Researcher: How does a small protein grip a surface where an exposed strand edge runs among aromatic and charged side chains? That is the problem posed by our target, an archaeal thioredoxin domain-containing protein.

The target sequence is: MSEIVELDRERFEEMITRCDKMIIVEFYSNSCRNCMSMEPVYSSLSSEMSDKAVFCRVNAELHQEISMLYGIWSVPTFKFFCRRKPIGEIVGAVNKTILRNTIVDFAQWRDNCVRGATPISYDMTGFA

The starting minibinder, 87 residues long, is: MRRFRIKKYSKGMKKAYKEIVRYFKETNGALLIHMMPNGRVVIDVYDEEQAEKVLEILRKYFKEVDVSEGKEPGFFSPAELERLDRQ

Co-folded model of the target and the binder:
């Protein structure tokens, strides 16, 4: 079964700061049809690829302060983090193959993240 | 799939990002964004019609927008991504 971690503000900050693996955070809402369609896809990948990333989700309606801080303007949005550094995102719903391949790409690219990624002094949206 | 490359430090990046995301929300589409270590942002758009709109939006904010043929996610190695990032 899936091991998707539901995050609130405190847990989110702890997770992105402390985790040694790549972190994926799905921003969702309960009224979002595309988010509903992504649920089985994300759940399946969370089981299949737990060795490559920690799978998390944040209810963007309940935690609007997180959404504003990280520049979430649409759901679903999947943000990818390595040691607090936002390294990429998918905006919108995608099929399982696209999401899986994206996770593989970011995980391979982010070996440097674990070994020596340097923090960039940007805000948490990843933009200046 | 079409790939756009722009500098991350541009003042217009946040405005362009917001406009692009609004377009994708309104049209129920998807895009992939890479935050490259060299301070560049790479945007991959799967649908050609949506890619044309993204280009239109980016040109409102940036004089130089690098446009290339993208690959589906998972087809570029880390070395390939670094090589493309240097261009």
């Amino acid at each position: 079964m899936s091991e998707i971690v539901e995050l609130d503000r405190e847990r989110f900050e702890e997770m992105i700061t402390r985790c040694d693996k790549m972190i994926i955070v799905e921003f969702y809402s309960n009224s979002c049809r595309n988010c509903m369609s992504m649920e089985p896809v994300y759940s399946s990948l969370s089981s299949e690829m737990s060795d490559k990333a920690v799978f998390c989700r944040v209810n963007a309606e309940l935690h609007q302060e997180i959404s504003m801080l990280y520049g979430i303007w649409s759901v679903p949005t999947f943000k990818f983090f390595c040691r607090r550094k936002p390294i990429g995102e998918i905006v919108g719903a995608v099929n399982k193959t696209i999401l899986r391949n994206t996770i593989v790409d970011f995980a391979q690219w982010r070996d440097n993240c674990v070994r020596g990624a340097t923090p960039i002094s940007y805000d948490m949206t990843g933009f200046a | 799939m079409r790939r756009f490359r722009i500098k991350k430090y541009s003042k217009g990046m946040k405005k362009a990002y917001k406009e692009i995301v609004r377009y994708f929300k309104e049209t129920n589409g998807a895009l992939l964004i890479h935050m490259m270590p060299n301070g560049r942002v790479v945007i991959d758009v799967y649908d050609e019609e949506q890619a044309e709109k993204v280009l239109e939006i980016l040109r409102k904010y940036f004089k130089e927008v690098d446009v290339s043929e993208g690959k589906e996610p998972g087809f570029f190695s880390p070395a390939e991504l670094e090589r493309l990032d240097r261009q």

Modeller: Every structure and binding effect here is a computed prediction, not a measurement. The binder's second strand pairs with the backbone of target Ile87, Glu89 and Val91, while its first helix lies against target Trp73 and Phe127. Substitutions are always in the binder, and each round is compared with the reference, the best design so far.

Researcher: Binder Leu32 rests against target Thr102 and Phe106. Will L32H let the binder engage the target more strongly?

Modeller: No, far less strongly, by prediction. No reliable bound arrangement emerges, so I can only infer that a polar ring suits this largely nonpolar spot poorly.

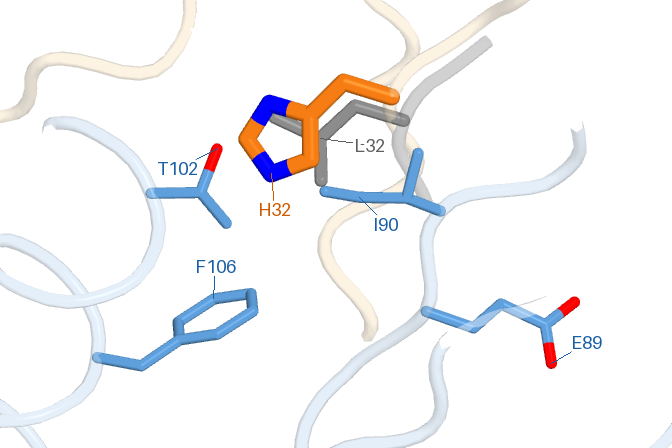
L32H near target Thr102 and Phe106, with the old side chain gray, the new one orange and target residues blue. These views use one predicted model apiece and draw its polar contacts as dashes; the discussion ignores those that don't recur across predictions.

Researcher: Tyr17, in the binder's first helix, touches target Trp73 and Phe127 and hydrogen-bonds to Glu89 and the Gly71 backbone. Is Y17S a gain or a loss?

Modeller: A large predicted loss, again without a trustworthy complex. Serine keeps a hydroxyl but is probably too short to reach those partners.

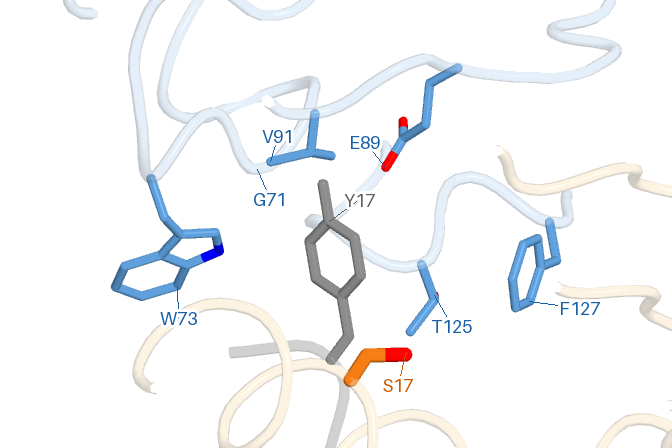
Y17S with target Gly71, Trp73, Glu89 and Phe127.

Researcher: Binder Glu72 and Glu82 have no lasting contacts, and Phe75 grazes target Asp105. With E72M+F75L+E82M, should we expect improvement?

Modeller: No, expect no meaningful change, so the reference stays. In the binder's loop, Met72 reaches target Ile98, but Leu75 and the third helix's Met82 find no steady partner.

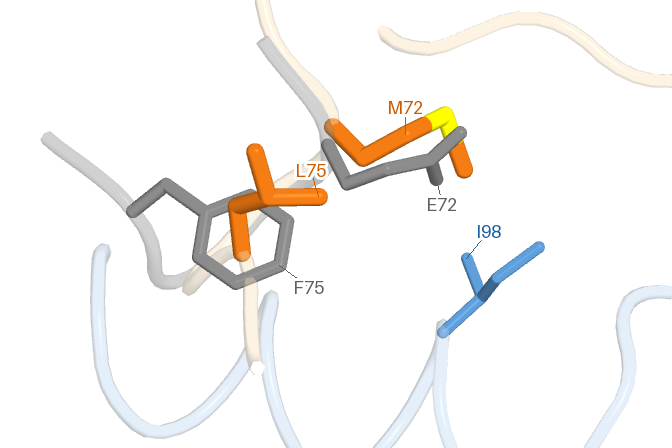
F75L and E72M with target Ile98.

Researcher: Binder Met35 lies against target Pro86, Ile87 and Phe127. Does M35A improve affinity?

Modeller: No, predicted affinity drops. Alanine keeps the backbone hydrogen bond to target Ile87 but loses the packing, suggesting that strand pairing needs side-chain support.

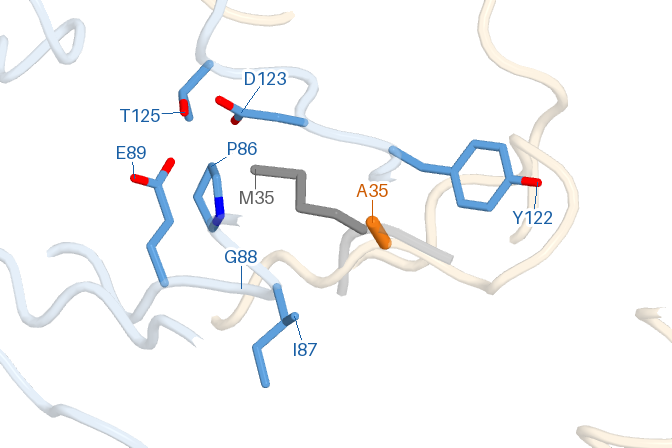
M35A beside target Pro86, Ile87, Gly88 and Glu89.

Researcher: Lys18, on the binder's first helix, leans on target Trp73. Will K18R make the binder engage more strongly?

Modeller: Yes, more strongly in the model, and this becomes the reference. Arg18 still meets Trp73, whose ring may favor the flat guanidinium group. Elsewhere, binder Met35 gains contact with target Glu89, while the binder's Met36 backbone and Asp85 hydrogen-bond to target Tyr122 and Asn112, respectively.

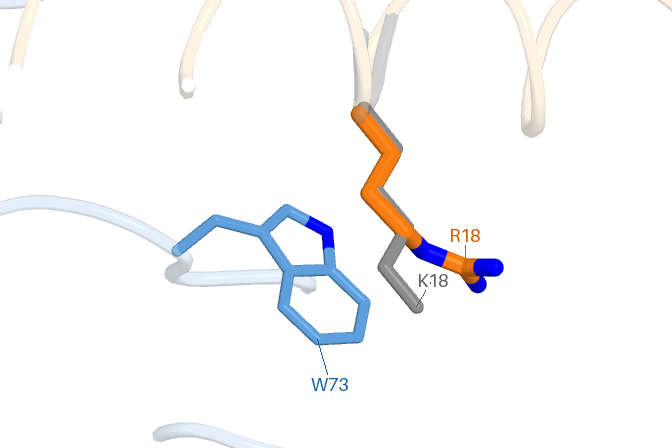
K18R beside target Trp73.

Researcher: In this reference, the backbone of binder Pro37 hydrogen-bonds to target Tyr122. Is P37A a gain or a loss?

Modeller: A predicted loss. Ala37 gives up that bond and only brushes target Arg115 and Gly116, and binder Asp85 loses its bond too. Proline's rigidity may hold this end of the strand in place.

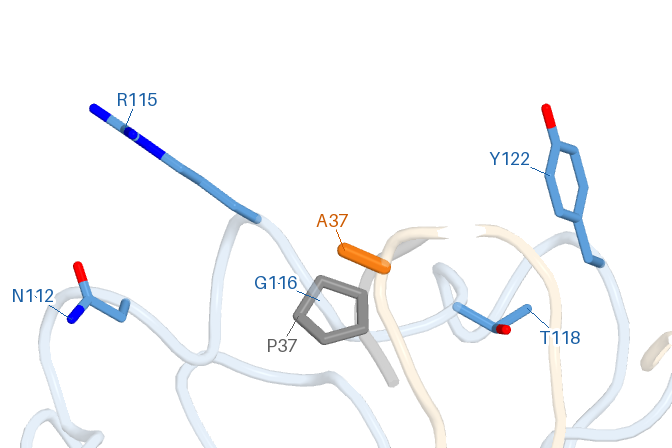
P37A with target Arg115, Gly116 and Tyr122.

Researcher: Leu81, in the binder's third helix, touches target Trp109. If we introduce L81Y, should the binder improve?

Modeller: No, expect about the same binding, so it is not kept. Tyr81 contacts target Asp105 as well as Trp109, but binder Asp85 loses its bond to target Asn112. Extra contact need not bring a net gain.

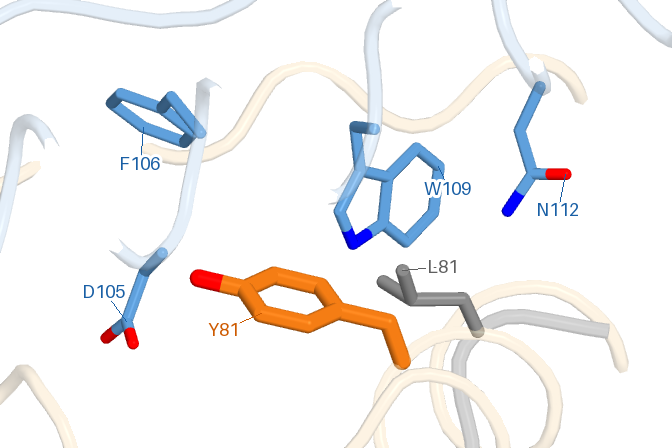
L81Y with target Asp105, Trp109 and Asn112.

Researcher: Binder Ala30 sits on target Gly92, His34 meets target Phe106 and Trp109, and Tyr46 skims target Ile98. Does A30L+H34F+Y46K improve affinity?

Modeller: No, computed affinity drops. Phe34 keeps both aromatic partners, but Leu30 makes only glancing contacts and Lys46 makes no steady one. Binder Leu32 also moves from target Phe106 to Ile90. No single substitution can be blamed.

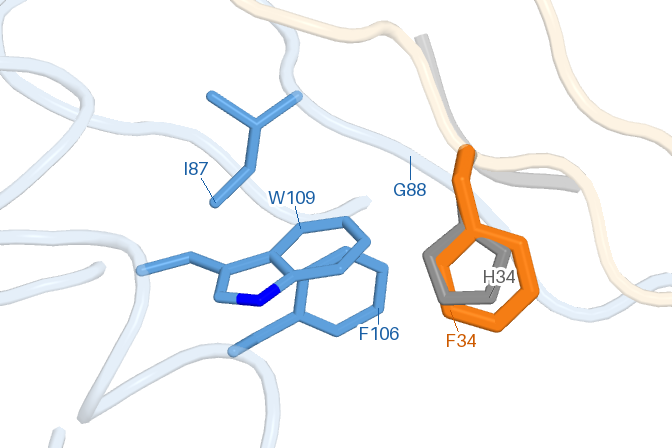
H34F with target Phe106 and Trp109.

Researcher: Binder Tyr17 still contacts target Trp73 and Phe127 and hydrogen-bonds to Glu89. Will Y17F strengthen engagement?

Modeller: No, predicted engagement is far weaker. Phe17 merely grazes Trp73, and hydrogen bonds to target Tyr122 and Asn112 disappear elsewhere. Since only the hydroxyl is removed, its bond to Glu89 probably anchors the ring.

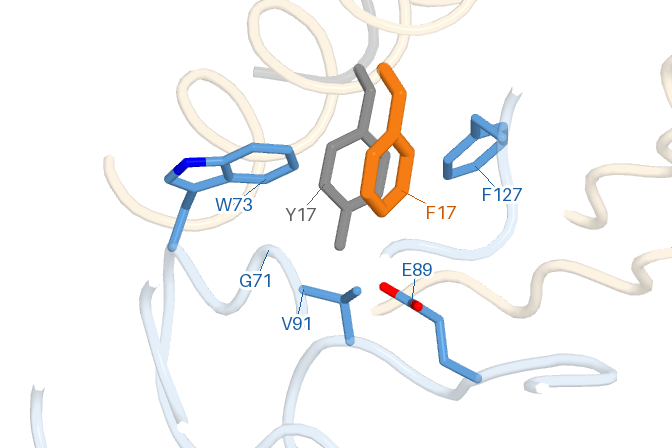
Y17F with target Trp73, Glu89 and Phe127.

Researcher: Binder Ala30 touches target Gly92, Ile33 touches target Glu89, and Met35 covers target Pro86 through Glu89, Gly126 and Phe127. Is A30S+I33A+M35K a gain or a loss?

Modeller: A loss, in the prediction. The binder shifts, although both substituted strand positions keep their backbone bonds. Ser30 stays on Gly92, Ala33 meets Phe127, and Lys35 trades the broad packing for target Ala128. Lost nonpolar contact is a plausible cause, though the substitutions are not separated.

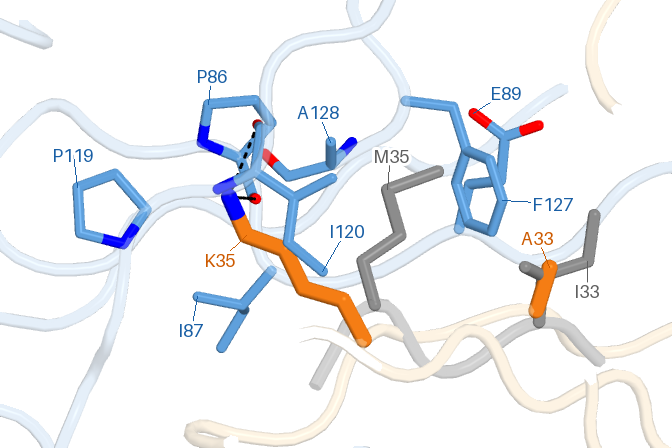
M35K and I33A with target Ile87, Glu89, Phe127 and Ala128.

Researcher: Binder Lys25, Leu32 and Ile33 contact target Ser74, Phe106 and Glu89, respectively. Should we expect improvement from K25E+L32Q+I33L?

Modeller: No, expect a steep decline. Glu25 stays on Ser74, Gln32 leaves Phe106 to hydrogen-bond with target Thr102, and Leu33 meets target Phe127. Polarity at binder position 32 may again be costly, but the other substitutions could contribute.

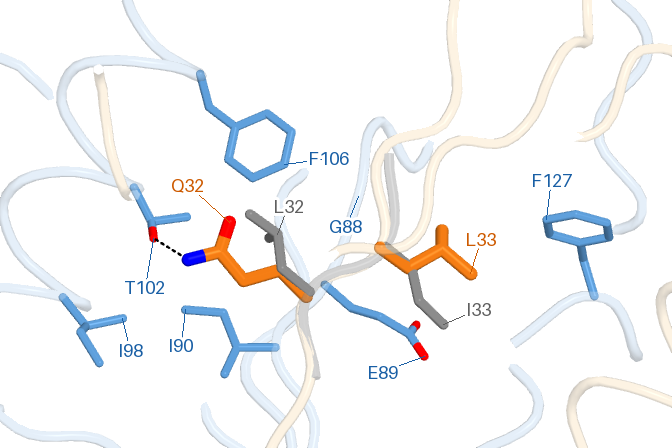
I33L and L32Q with target Glu89, Thr102, Phe106 and Phe127.

Researcher: Binder Met35 spans target Pro86 through Glu89, plus Gly126 and Phe127. Does M35F improve affinity?

Modeller: Yes, predicted affinity improves, and M35F joins K18R in the reference. Phe35 keeps the same partners and backbone bond, while binder Leu32 regains target Thr102. The ring probably fills this patch more fully than methionine, whereas alanine is too small and lysine brings a charge.

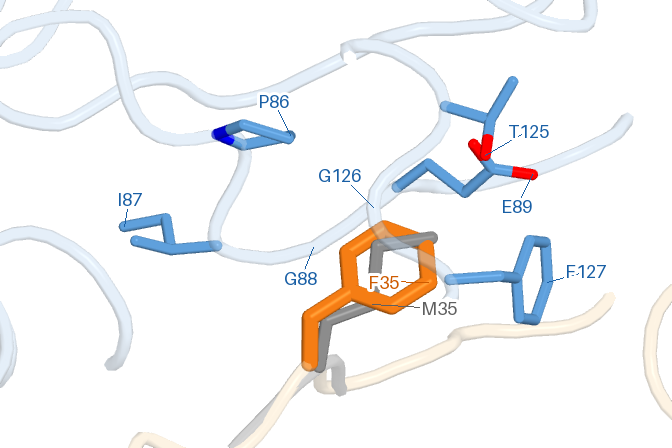
M35F with target Pro86, Ile87, Glu89 and Phe127.

Researcher: Pro78, in the binder's third helix, hardly reaches target Gln108. Will P78K make the binder hold more strongly?

Modeller: No, about as strongly in the model, and the reference stands. Lys78 finds no lasting partner, so this position seems peripheral.

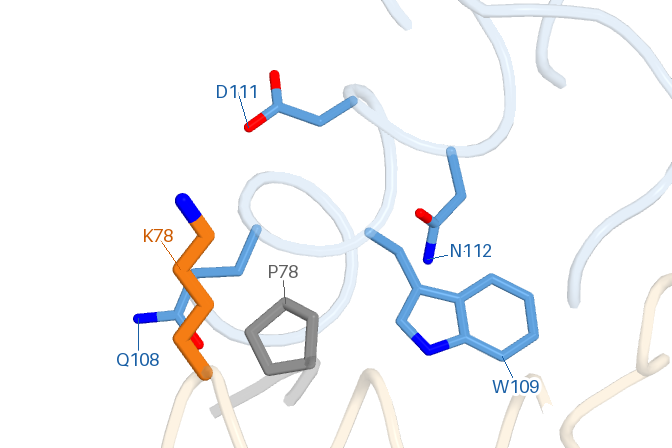
P78K near target Gln108 and Trp109.

Researcher: Binder Lys14 forms a salt bridge with target Asp123, Tyr17 bonds to target Glu89, and Leu32 touches target Thr102 and Phe106. Is K14E+Y17F+L32M a gain or a loss?

Modeller: A large computed loss. Glu14 loses the bridge and lies against target Thr125 and Gly126, Phe17 retains only target Phe127, and Met32 only Thr102. Y17F alone is very damaging in an earlier reference, so the cost of the other two is uncertain.

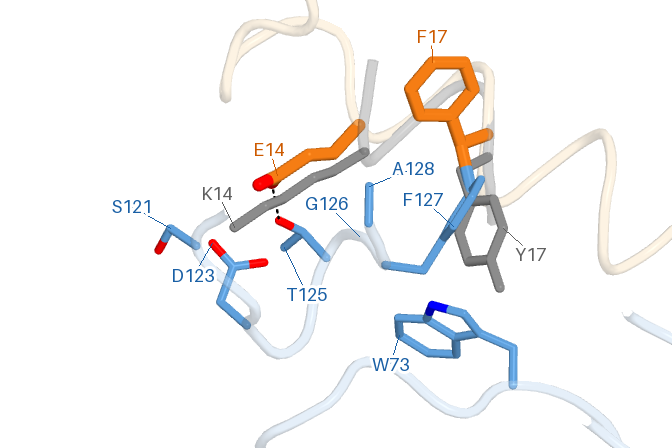
Y17F and K14E with target Trp73, Asp123 and Phe127.

Researcher: Binder Arg18 rests on target Trp73. If we introduce R18N, should the binder improve?

Modeller: No, expect a decline. Asn18 hydrogen-bonds to Trp73, but binder Tyr17 and Val21 both lose contact with that ring. Coverage by a long side chain appears more valuable than the new bond.

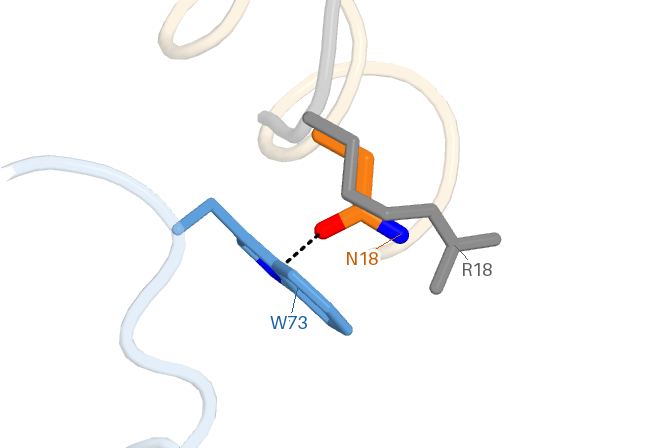
R18N beside target Trp73.

Researcher: Binder Tyr17 meets target Trp73, Glu89 and Phe127, Val21 touches target Trp73 and Val91, and Phe24 has no steady contact. Does Y17R+V21I+F24M improve affinity?

Modeller: Yes, modelled affinity improves, and all three enter the reference. Arg17 forms a salt bridge with Glu89 and bonds to the target's Gly71 backbone, despite the like charge of target Lys79 nearby. Ile21 keeps valine's partners, and Met24 still lacks one. Arginine plausibly supplies the long polar reach that serine and phenylalanine lack, but its contribution is not isolated.

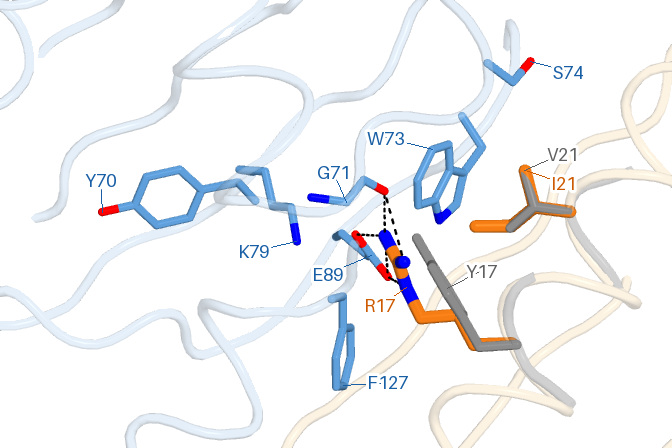
Y17R and V21I with target Gly71, Trp73, Lys79 and Glu89.

Researcher: Binder His34 touches target Phe106, Leu81 touches target Trp109, and Lys53, in the binder's second helix, has no steady target partner. Will H34R+K53R+L81Y strengthen engagement?

Modeller: Yes, stronger engagement is predicted, and all three are kept. Arg34 retains Phe106 and adds a salt bridge to target Asp105, Tyr81 stays on Trp109, and Arg53 makes no lasting contact. Binder Phe75 also settles against target Val104 and Asp105. The bridge is a likely contributor, given that L81Y alone changes little in an earlier reference, but the gain belongs to the set.

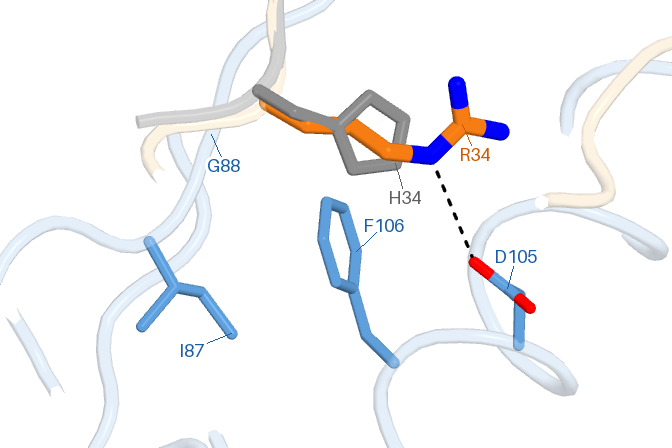
H34R with target Asp105 and Phe106.

Researcher: Which design is best overall?

Modeller: The one carrying Y17R+K18R+V21I+F24M+H34R+M35F+K53R+L81Y, which has a confidently modelled interface and is predicted to bind far better than the start.

Its sequence is: MRRFRIKKYSKGMKKARREIIRYMKETNGALLIRFMPNGRVVIDVYDEEQAERVLEILRKYFKEVDVSEGKEPGFFSPAEYERLDRQ

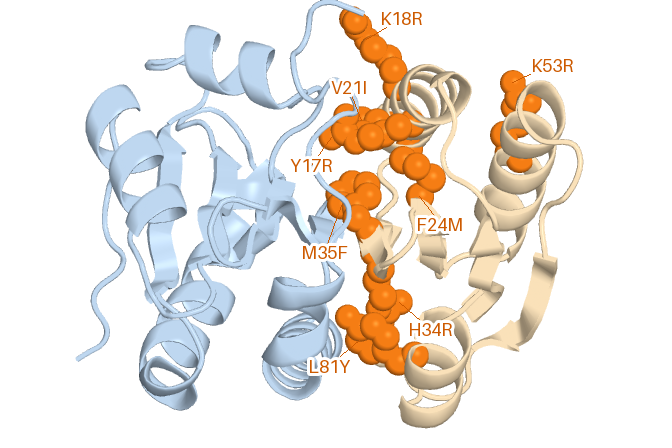
The final complex, with the target pale blue, the binder pale orange and side chains that differ from the start as orange spheres.

Researcher: What does this target want from a binder?

Modeller: The predictions favor a strand whose positions 31, 33 and 35 pair with the backbone of target Val91, Glu89 and Ile87. It is best supported by leucine at 32, a large nonpolar side chain such as phenylalanine at 35, and proline at 37.

On the binder's first helix, they favor a long hydrogen-bond donor at 17 that reaches target Glu89, with arginine at 18 and a branched nonpolar residue at 21 covering target Trp73. Arginines at 17 and 34 complement target Glu89 and Asp105, although each appears only alongside other substitutions.

They disfavor polar residues at binder position 32, short side chains at 18 or 35, and a residue at 17 that cannot bond to Glu89. The substitutions tried at the binder's fringe, such as 72, 78 and 82, make little predicted difference.